# Reading the interface of a minibinder against a thiol-specific antioxidant domain

The binder covered an exposed strand of its target, the loop following it and part of the next helix, a surface that mixed hydrophobic side chains with open backbone groups. The target was an alkyl hydroperoxide reductase subunit C/thiol-specific antioxidant domain-containing protein from Niastella yeongjuensis, and the binder had 76 residues. All structures and binding outcomes here were computed, and none was measured.

Target sequence: MVIPSFKLLLVDSINYFDTRDIAKGKPFVIFYYRSNCPYSRALMDEIIKNMASFKNYQFIIATRSPFNQMKSFYTHFKLNKYKNFIAGLDIENVVPEYYNVKGVPFTAIFDNDKKLVCSFTGRIDGKVILNSINPYK

Starting binder: MTLRERFRRLAASSRSVPLSPADLARALRLAEEGFANLEDEPVAAVTIPDSRDPGRFVTVFLERRDGKIRPFAVLR

Here is the predicted structure of the unmutated complex.
């Protein structure tokens, strides 16, 4: 299963990122959250605290929270600091419809060829993201 | 509605699918790595490729019962 094409409305409220522009050659993660979810916030904090381990992953940080709540989350976690993060609003509701998302946080992990490796629904220990790409699976 | 109630309703309204022992073991390893240290989280779901049906995925629903992570449904 490859990532579906969709657009994220960026925090400037004007520009979009198109997921078709994600390059092959490194793993990437869809992190789908709600701005006020404590479990979503705890996992984001863990990823940031361990950024040395995650810097070679592209993160697509997507939500359907109201725009102002998305911007508050973006500012709180200083997501602008991380070159491997692309954050925005999934205005077309593609992530929950395509992946049949049943709750948040939702974490989908893709290999270097944009193929889905696995996904998790609920709070997880972020180290599992690193282990799920293990070539000796 | 809690995540537990949501997962239980979904499992009850769907037909469970067979899963190879190897795929089940993989899902349980992922669940143990991602879920075991979060003892206050009562349920989770892990979605993995179905090795017997390329292009398809299965979701293993898990609960913490008596301190152990147990699968309780496998859905497509």
């Amino acid at each position: 299963m490859v990532i579906p094409s969709f657009k994220l409305l960026l925090v400037d409220s004007i520009n979009y990122f198109d997921t078709r522009d994600i390059a092959k050659g490194k793993p990437f993660v869809i992190f789908y959250y709600r701005s006020n979810c404590p479990y979503s916030r705890a996992l984001m904090d863990e990823i940031i605290k361990n950024m040395a381990s995650f810097k070679n992953y592209q993160f697509i940080i997507a939500t359907r929270s109201p725009f102002n709540q998305m911007k508050s989350f973006y500012t709180h976690f200083k997501l602008n600091k991380y070159k491997n993060f692309i954050a925005g609003l999934d205005i077309e509701n593609v992530v929950p419809e395509y992946y049949n998302v049943k709750g948040v946080p939702f974490t989908a992990i893709f290999d270097n060829d944009k193929k889905l490796v696995c996904s998790f629904t609920g709070r997880i220990d972020g180290k599992v993201i690193l282990n799920s790409i293990n070539p000796y699976k | 509605m809690t995540l537990r109630e949501r997962f239980r309703r979904l499992a009850a309204s769907s037909r469970s699918v067979p899963l190879s022992p190897a795929d089940l073991a993989r899902a349980l390893r992922l669940a143990e790595e991602g879920f075991a240290n979060l003892e206050d989280e009562p349920v989770a779901a892990v979605t993995i490729p179905d090795s017997r049906d390329p292009g398809r995925f299965v979701t293993v629903f898990l609960e913490r019962r008596d301190g152990k992570i147990r699968p309780f449904a496998v859905l497509r």

At the outset, the binder's first strand paired with target Ser119 and Thr121. Its first helix lay against target Lys102 and Thr121, and its second against target Phe120, Val128 and Ser132. Each mutant was built on and compared with the template, meaning the best design so far. Mutations always refer to the binder.

## 1. L38F and F57D

Predicted affinity was essentially unchanged by L38F and F57D. In the binder's loop, Phe38 kept the leucine's contacts with target Arg123 and Ile124 and also reached Asp125. On the second strand, Asp57 still touched target Met1 but lost Leu116, as might be expected of a short, charged side chain. A gain may have offset a loss, or neither may have mattered much. The template was retained.

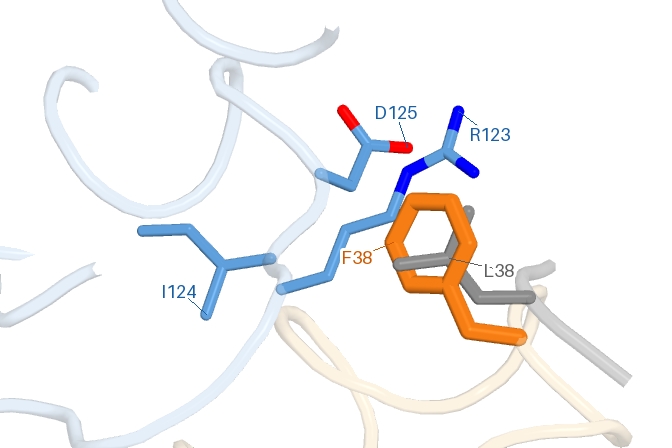
L38F beside target Arg123, Ile124 and Asp125, with the old side chain gray, the new one orange and target residues blue. Dashes in these pictures mark polar contacts in a single prediction; some don't hold up in repeat predictions, and the text doesn't count them.

## 2. L38Q, A44V and V46L

With L38Q, A44V and V46L, predicted affinity rose sharply. On the binder's first strand, Ala44 had only grazed target Thr121, whereas Val44 packed against target Phe120, a contact that Leu46 also maintained. Binder Gln38 gave up target Ile124 but hydrogen-bonded to the backbone of Arg123. Fuller hydrophobic cover of the Phe120 ring was a plausible cause, although no mutation was tested alone. This mutant became the template.

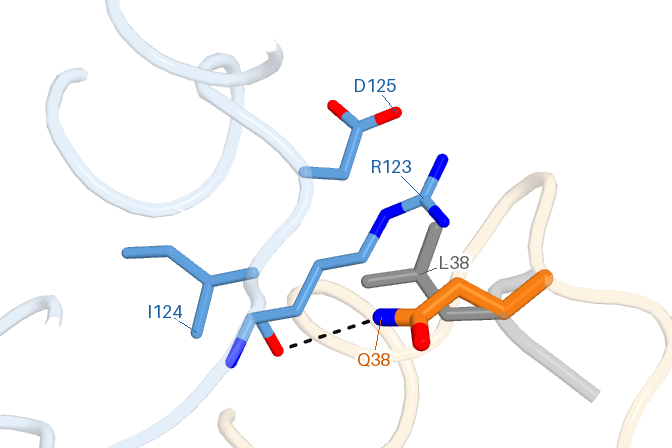
L38Q with target Arg123, Ile124 and Asp125.

## 3. R6Q, R26V and T47G

The combination of R6Q, R26V and T47G was computed to be unfavorable. In the binder's first helix, Gln6 lost the arginine's hydrogen bond to the backbone of target Lys102. In the second, Val26 found target Tyr136, where arginine had brushed Val117 and Ser132. Binder Gly47 kept the backbone bond to target Ser119, but glycine's flexibility may have weakened the strand. None of these mutations was kept.

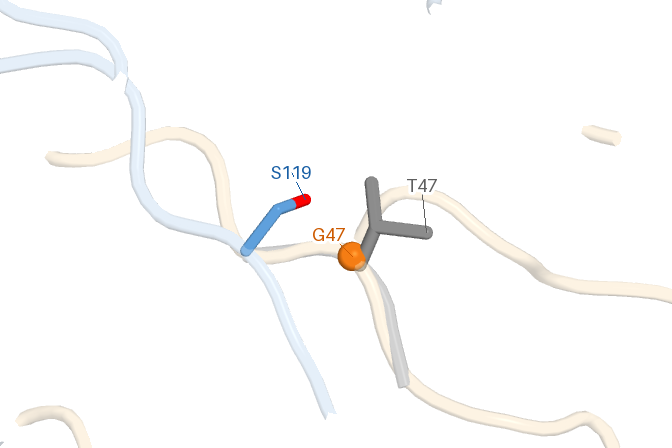
T47G next to target Ser119.

## 4. A45T and R70V

A45T with R70V was predicted to be severely damaging. Binder Thr45 kept its backbone bond to target Thr121 and added another hydrogen bond to it. Elsewhere, however, binder Arg6, Phe7 and Gln38 lost interactions with target Lys102, Thr121 and Arg123, respectively. The branched threonine may have nudged the binder out of place. Position 70, on the third strand, had no steady target contact before or after, though it could have affected the fold.

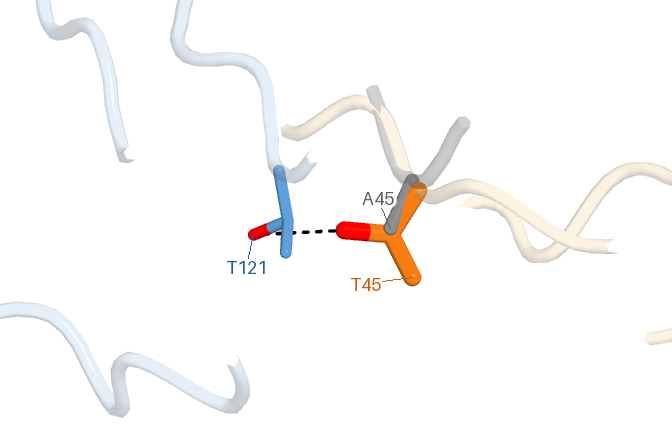
A45T beside target Thr121.

## 5. F7Y, L30M and A36T

Predicted affinity fell steeply with F7Y, L30M and A36T, and the binder could not be placed reliably. In the template, binder Phe7 had rested on target Thr121, Leu30 on Phe120 and Ser132, and Ala36 on Asp125. An added hydroxyl, a more flexible chain and a bulkier loop residue could each have disturbed that fit, but there were no dependable contacts to tell them apart.

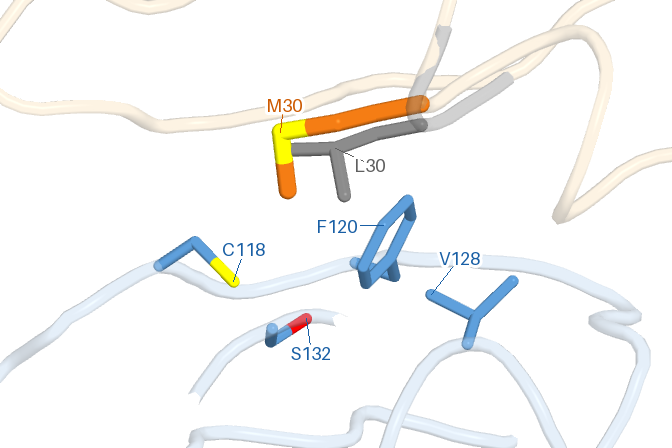
L30M among target Cys118, Phe120, Val128 and Ser132.

## 6. R6L and L46M

R6L and L46M were predicted to be tolerated, with no clear gain, so the template stayed. Binder Leu6 still packed against target Lys102 without the arginine's hydrogen bond, and Met46 took over the leucine's contact with target Phe120. Binder Leu3 also reached target Tyr39, and Glu33 bonded to target Asn131. Preserving nonpolar contact at both mutated sites may have been enough.

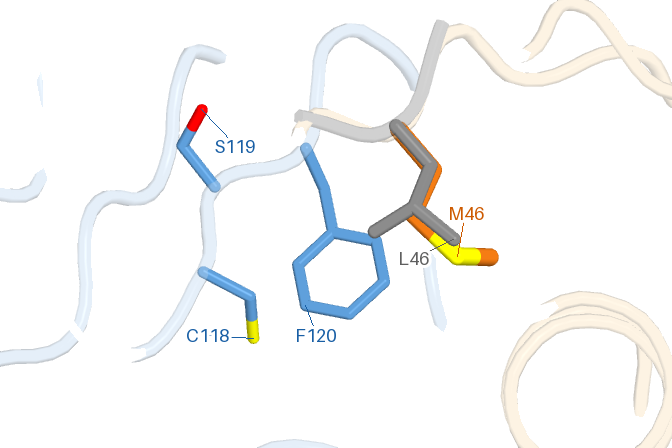
L46M alongside target Cys118, Ser119 and Phe120.

## 7. L30A, V43L and L46I

Together, L30A, V43L and L46I were computed to be highly unfavorable, leaving no trustworthy binding mode. Binder Leu30 and Leu46 had both covered target Phe120, while Val43 had only skimmed target Thr121 and Gly122. Shortening one leucine and moving the branch point of the other probably spoiled the fit around the ring, although the mutation at 43 could also have contributed.

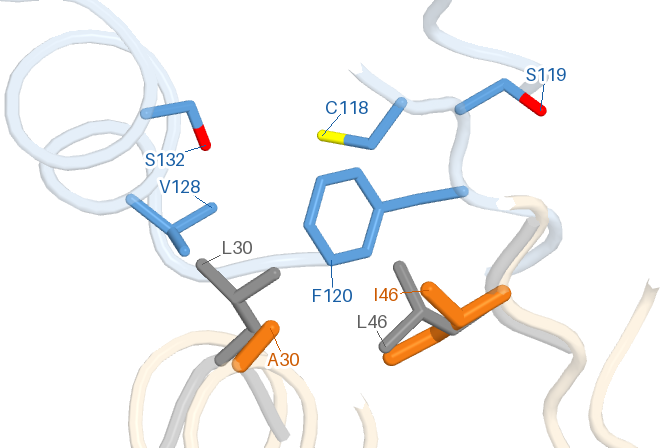
L30A and L46I with target Cys118, Ser119, Phe120, Val128 and Ser132.

## 8. R26W, V44D and T47W

The mutant carrying R26W, V44D and T47W showed a large fall in predicted affinity and had no well-defined position on the target. Aspartate put a charge where binder Val44 had met target Phe120, and burying a carboxylate is costly. Bulky tryptophans replaced binder Arg26, near target Val117, and Thr47, which had paired with target Ser119. Either charge or crowding might have been responsible.

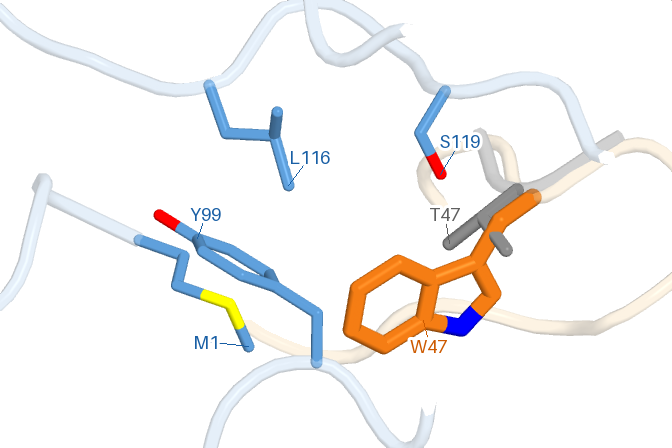
T47W with target Met1, Tyr99, Leu116 and Ser119.

## 9. Q38L and F57M

Q38L and F57M were predicted to be advantageous. Restoring binder Leu38 traded the bond to the target Arg123 backbone for packing on both Arg123 and Ile124. Binder Met57 touched target Met1 and Leu116, as phenylalanine had, and Arg26 gained a bond to the target Val117 backbone. The result suggested that the gain in mutant 2 had come mainly from its strand mutations. Both new mutations passed into the template.

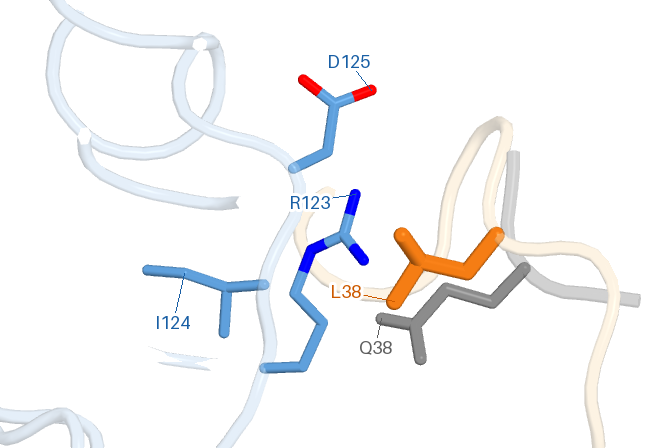
Q38L against target Arg123, Ile124 and Asp125.

## 10. F7Y, R29L and A45T

F7Y, R29L and A45T were predicted to be very harmful. Binder Tyr7 lost steady contact with target Thr121, and Leu29 could not replace the arginine's hydrogen bond to the target Pro135 backbone. Binder Thr45 no longer paired with target Thr121, while Arg6 and Leu10 left target Lys102. Both the first helix and the strand appeared to have loosened.

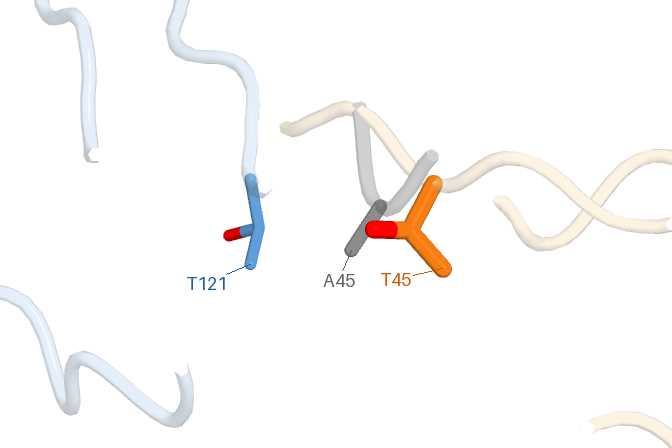
A45T and target Thr121.

## 11. L30F and V44F

Predicted affinity fell with L30F and V44F. Binder Phe30 added target Val117 and Cys118 to the leucine's contacts, but Phe44 lost the valine's hold on target Phe120. Binder Phe35 now met target Phe120 and Ile124, and Asp40 formed a salt bridge with target Arg123, while the bond from binder Arg26 to target Val117 disappeared. The larger rings seemed to rearrange the packing without improving it.

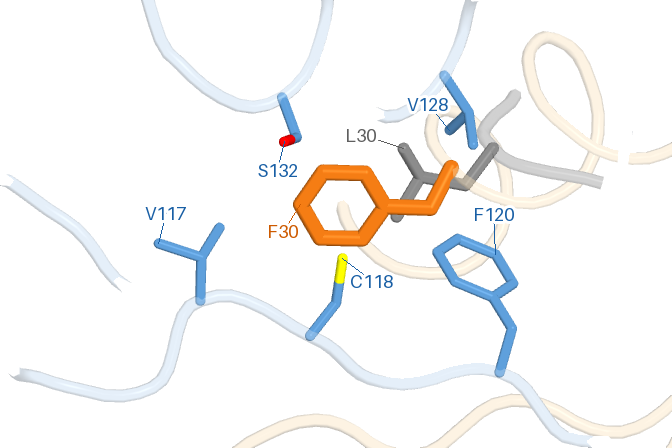
L30F amid target Val117, Cys118, Phe120, Val128 and Ser132.

## 12. L30A, E33Q and I48G

L30A, E33Q and I48G were computed to be strongly unfavorable, and the binder adopted a different pose. Its Ala30 made no steady target contact, nor did Gly48, which replaced an isoleucine lightly touching target Val117 and Cys118. Binder Gln33 bonded through its backbone to target Asn100, whereas glutamate had lain on Val128 and Asn131. Removing so much hydrophobic bulk probably undermined the original arrangement.

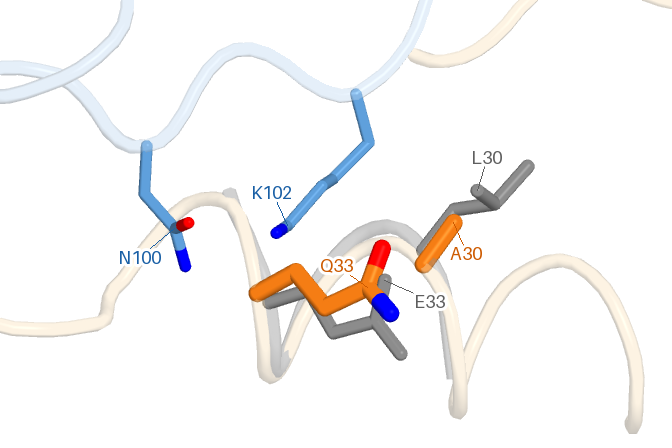
E33Q and L30A with target Asn100 and Lys102, the previous binder superimposed on the new pose.

## 13. L3Q, G34N and V44S

A steep drop in predicted affinity followed L3Q, G34N and V44S, and no convincing complex emerged. Polar side chains replaced binder Leu3, which had touched target Thr121, and Val44, which had touched target Phe120. Binder Gly34, in the second helix, had made a backbone-to-backbone bond with target Asp125. Such a close approach may have left little room for asparagine.

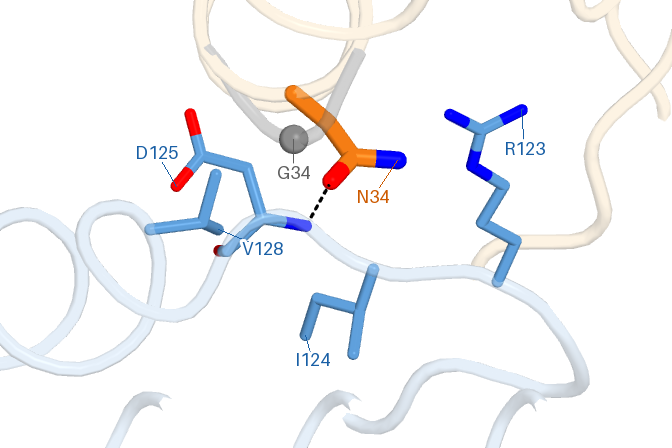
G34N near target Arg123, Ile124, Asp125 and Val128.

## 14. L3A, F7W and A36S

The set L3A, F7W and A36S was predicted to be badly damaging. Binder Trp7 still packed on target Thr121, but Ala3 no longer reached it, and Ser36 lost a faint contact with target Asp125. Binder Arg6 also left target Lys102, and Val44 left target Phe120. A larger ring beside a shortened neighbor may have shifted the first helix, with effects across the interface.

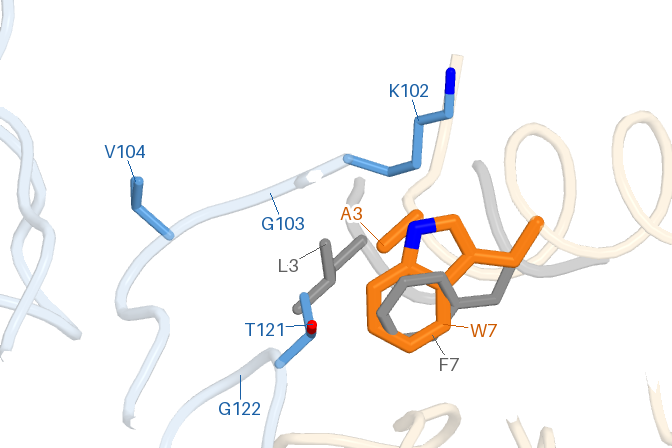
F7W and L3A with target Lys102, Gly103, Val104, Thr121 and Gly122.

## 15. F7M, G34R and L46V

With F7M, G34R and L46V, predicted affinity fell a long way, and the binder's placement was uncertain. Methionine removed the ring that had rested on target Thr121, and valine shortened a contact with target Phe120. Since the starting design had accommodated Val46, a likelier culprit was the long arginine at binder position 34, where the backbone had bonded to target Asp125. That inference was not tested separately.

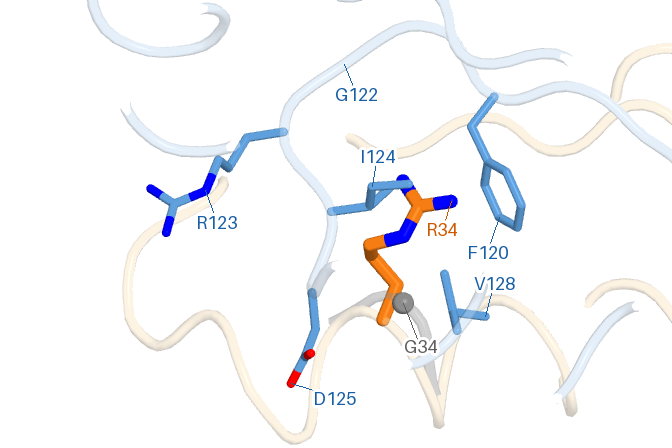
G34R superimposed on the earlier design's pose, with target Phe120, Gly122, Arg123, Ile124, Asp125 and Val128.

## 16. L38D, A45T and P49E

L38D, A45T and P49E were computed to be very unfavorable. Binder Asp38 exchanged the leucine's packing for a salt bridge with target Arg123, and Glu49 formed one with target Lys115, where proline had brushed Leu116 and Val117. Although binder Thr45 stayed paired with target Thr121, binder Arg26, Asn37 and Val44 lost their hold on target Val117, Asp125 and Phe120, respectively. Surface salt bridges compete with water and apparently could not repay those losses.

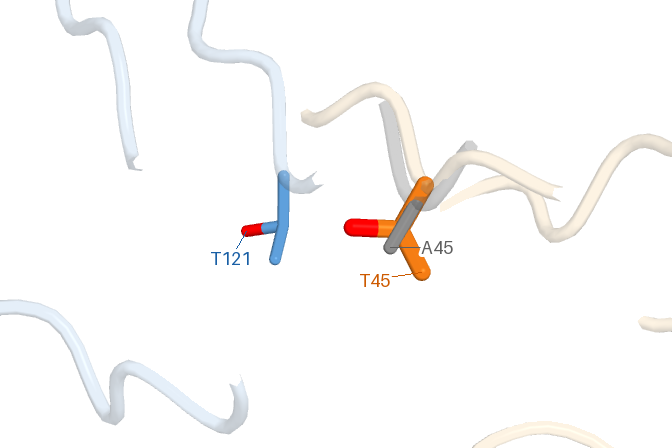
A45T opposite target Thr121.

## 17. L30V and E33D

The pair L30V and E33D, both in the second helix, was predicted to be harmful. Binder Val30 kept target Phe120 but fell short of Ser132. Binder Asp33 stayed on target Val128 and hydrogen-bonded to Asn131, which glutamate had only packed against. Both replacements were shorter and less suited to a helix, which may have outweighed the new bond.

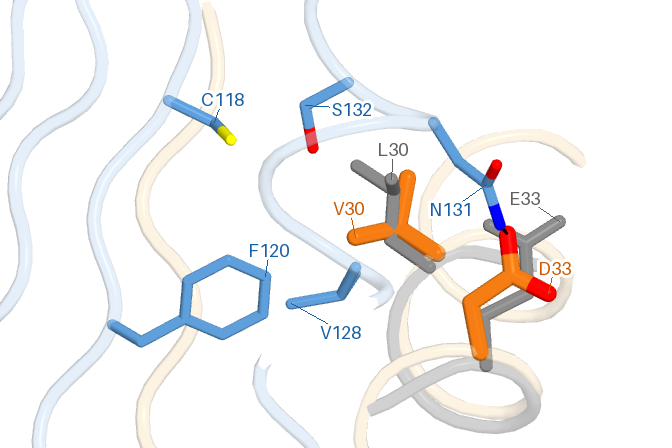
E33D and L30V with target Cys118, Phe120, Val128, Asn131 and Ser132.

## 18. N37Q, L38F and A45Y

Predicted affinity dropped sharply with N37Q, L38F and A45Y, and no reliable pose was found. Glutamine lengthened the binder side chain that had bonded to target Asp125, and tyrosine placed a large ring where the binder strand paired with target Thr121. Phenylalanine at 38, beside target Arg123 and Ile124, had been accommodated in mutant 1, so the other mutations were the stronger suspects.

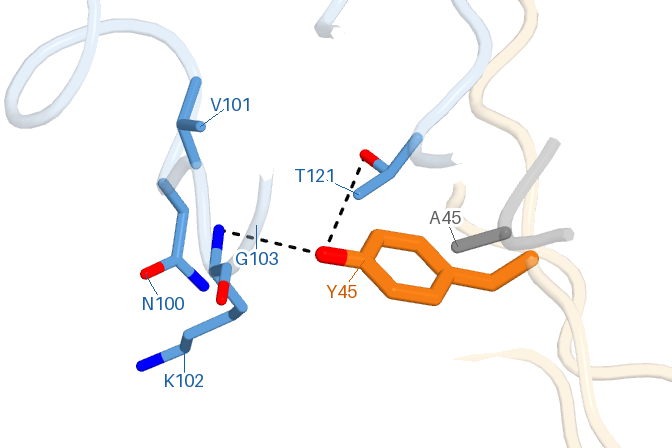
A45Y with target Asn100, Val101, Lys102, Gly103 and Thr121.

## 19. F7K, A36R and M57F

F7K, A36R and M57F were predicted to be heavily damaging. Binder Lys7 lost the ring's contact with target Thr121, and Arg6 and Leu10 came away from target Lys102. Binder Arg36 only grazed target Asp125, like the alanine before it, and Phe57 kept the contacts with target Met1 and Leu116. The losses pointed to the charge at position 7, which probably unseated the first helix.

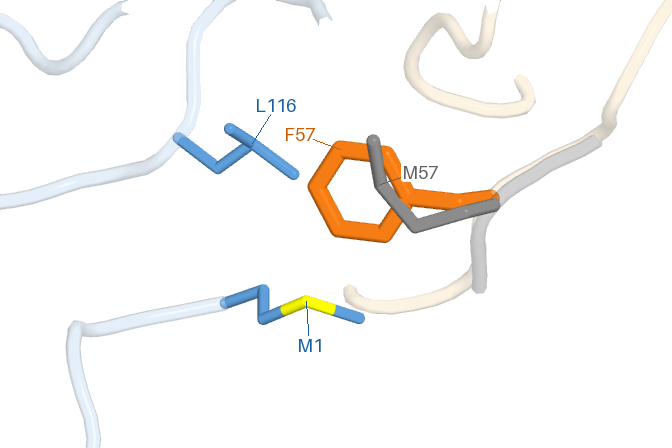
M57F beside target Met1 and Leu116.

## What the predictions favored

Mutant 9 was the best design overall. It differed from the start by A44V, V46L and F57M, and had a confidently modelled interface and much higher predicted affinity.

Final binder: MTLRERFRRLAASSRSVPLSPADLARALRLAEEGFANLEDEPVVALTIPDSRDPGRMVTVFLERRDGKIRPFAVLR

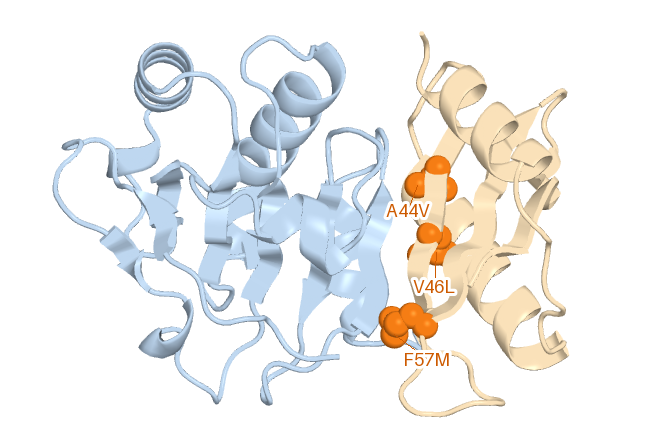
The final complex, with the target pale blue, the binder pale orange and side chains that differ from the start as orange spheres.

The predictions favored medium-sized hydrophobic side chains around target Phe120: leucine at binder position 30, valine at 44, and leucine or perhaps methionine at 46. They also favored close backbone pairing, with binder Ala45 opposite target Thr121, Thr47 opposite Ser119 and Gly34 opposite Asp125. Binder Phe7 and Leu3 held the first helix against target Thr121, while Arg6 and Leu10 met target Lys102.

Around this center, binder Leu38 and Met57 supplied nonpolar contact at more permissive positions, and Glu33 lay on target Val128 and Asn131. Binder Arg26, Arg29 and Asn37 made hydrogen bonds to target Val117, Pro135 and Asp125, respectively.

Most mutations came in groups, so individual assignments remained inferences. Still, the predictions consistently disfavored mutants that replaced binder Phe7 or Leu30, enlarged Gly34 or Ala45, or put a polar or aromatic residue at 44. New hydrogen bonds and salt bridges did not rescue designs that had lost their packing.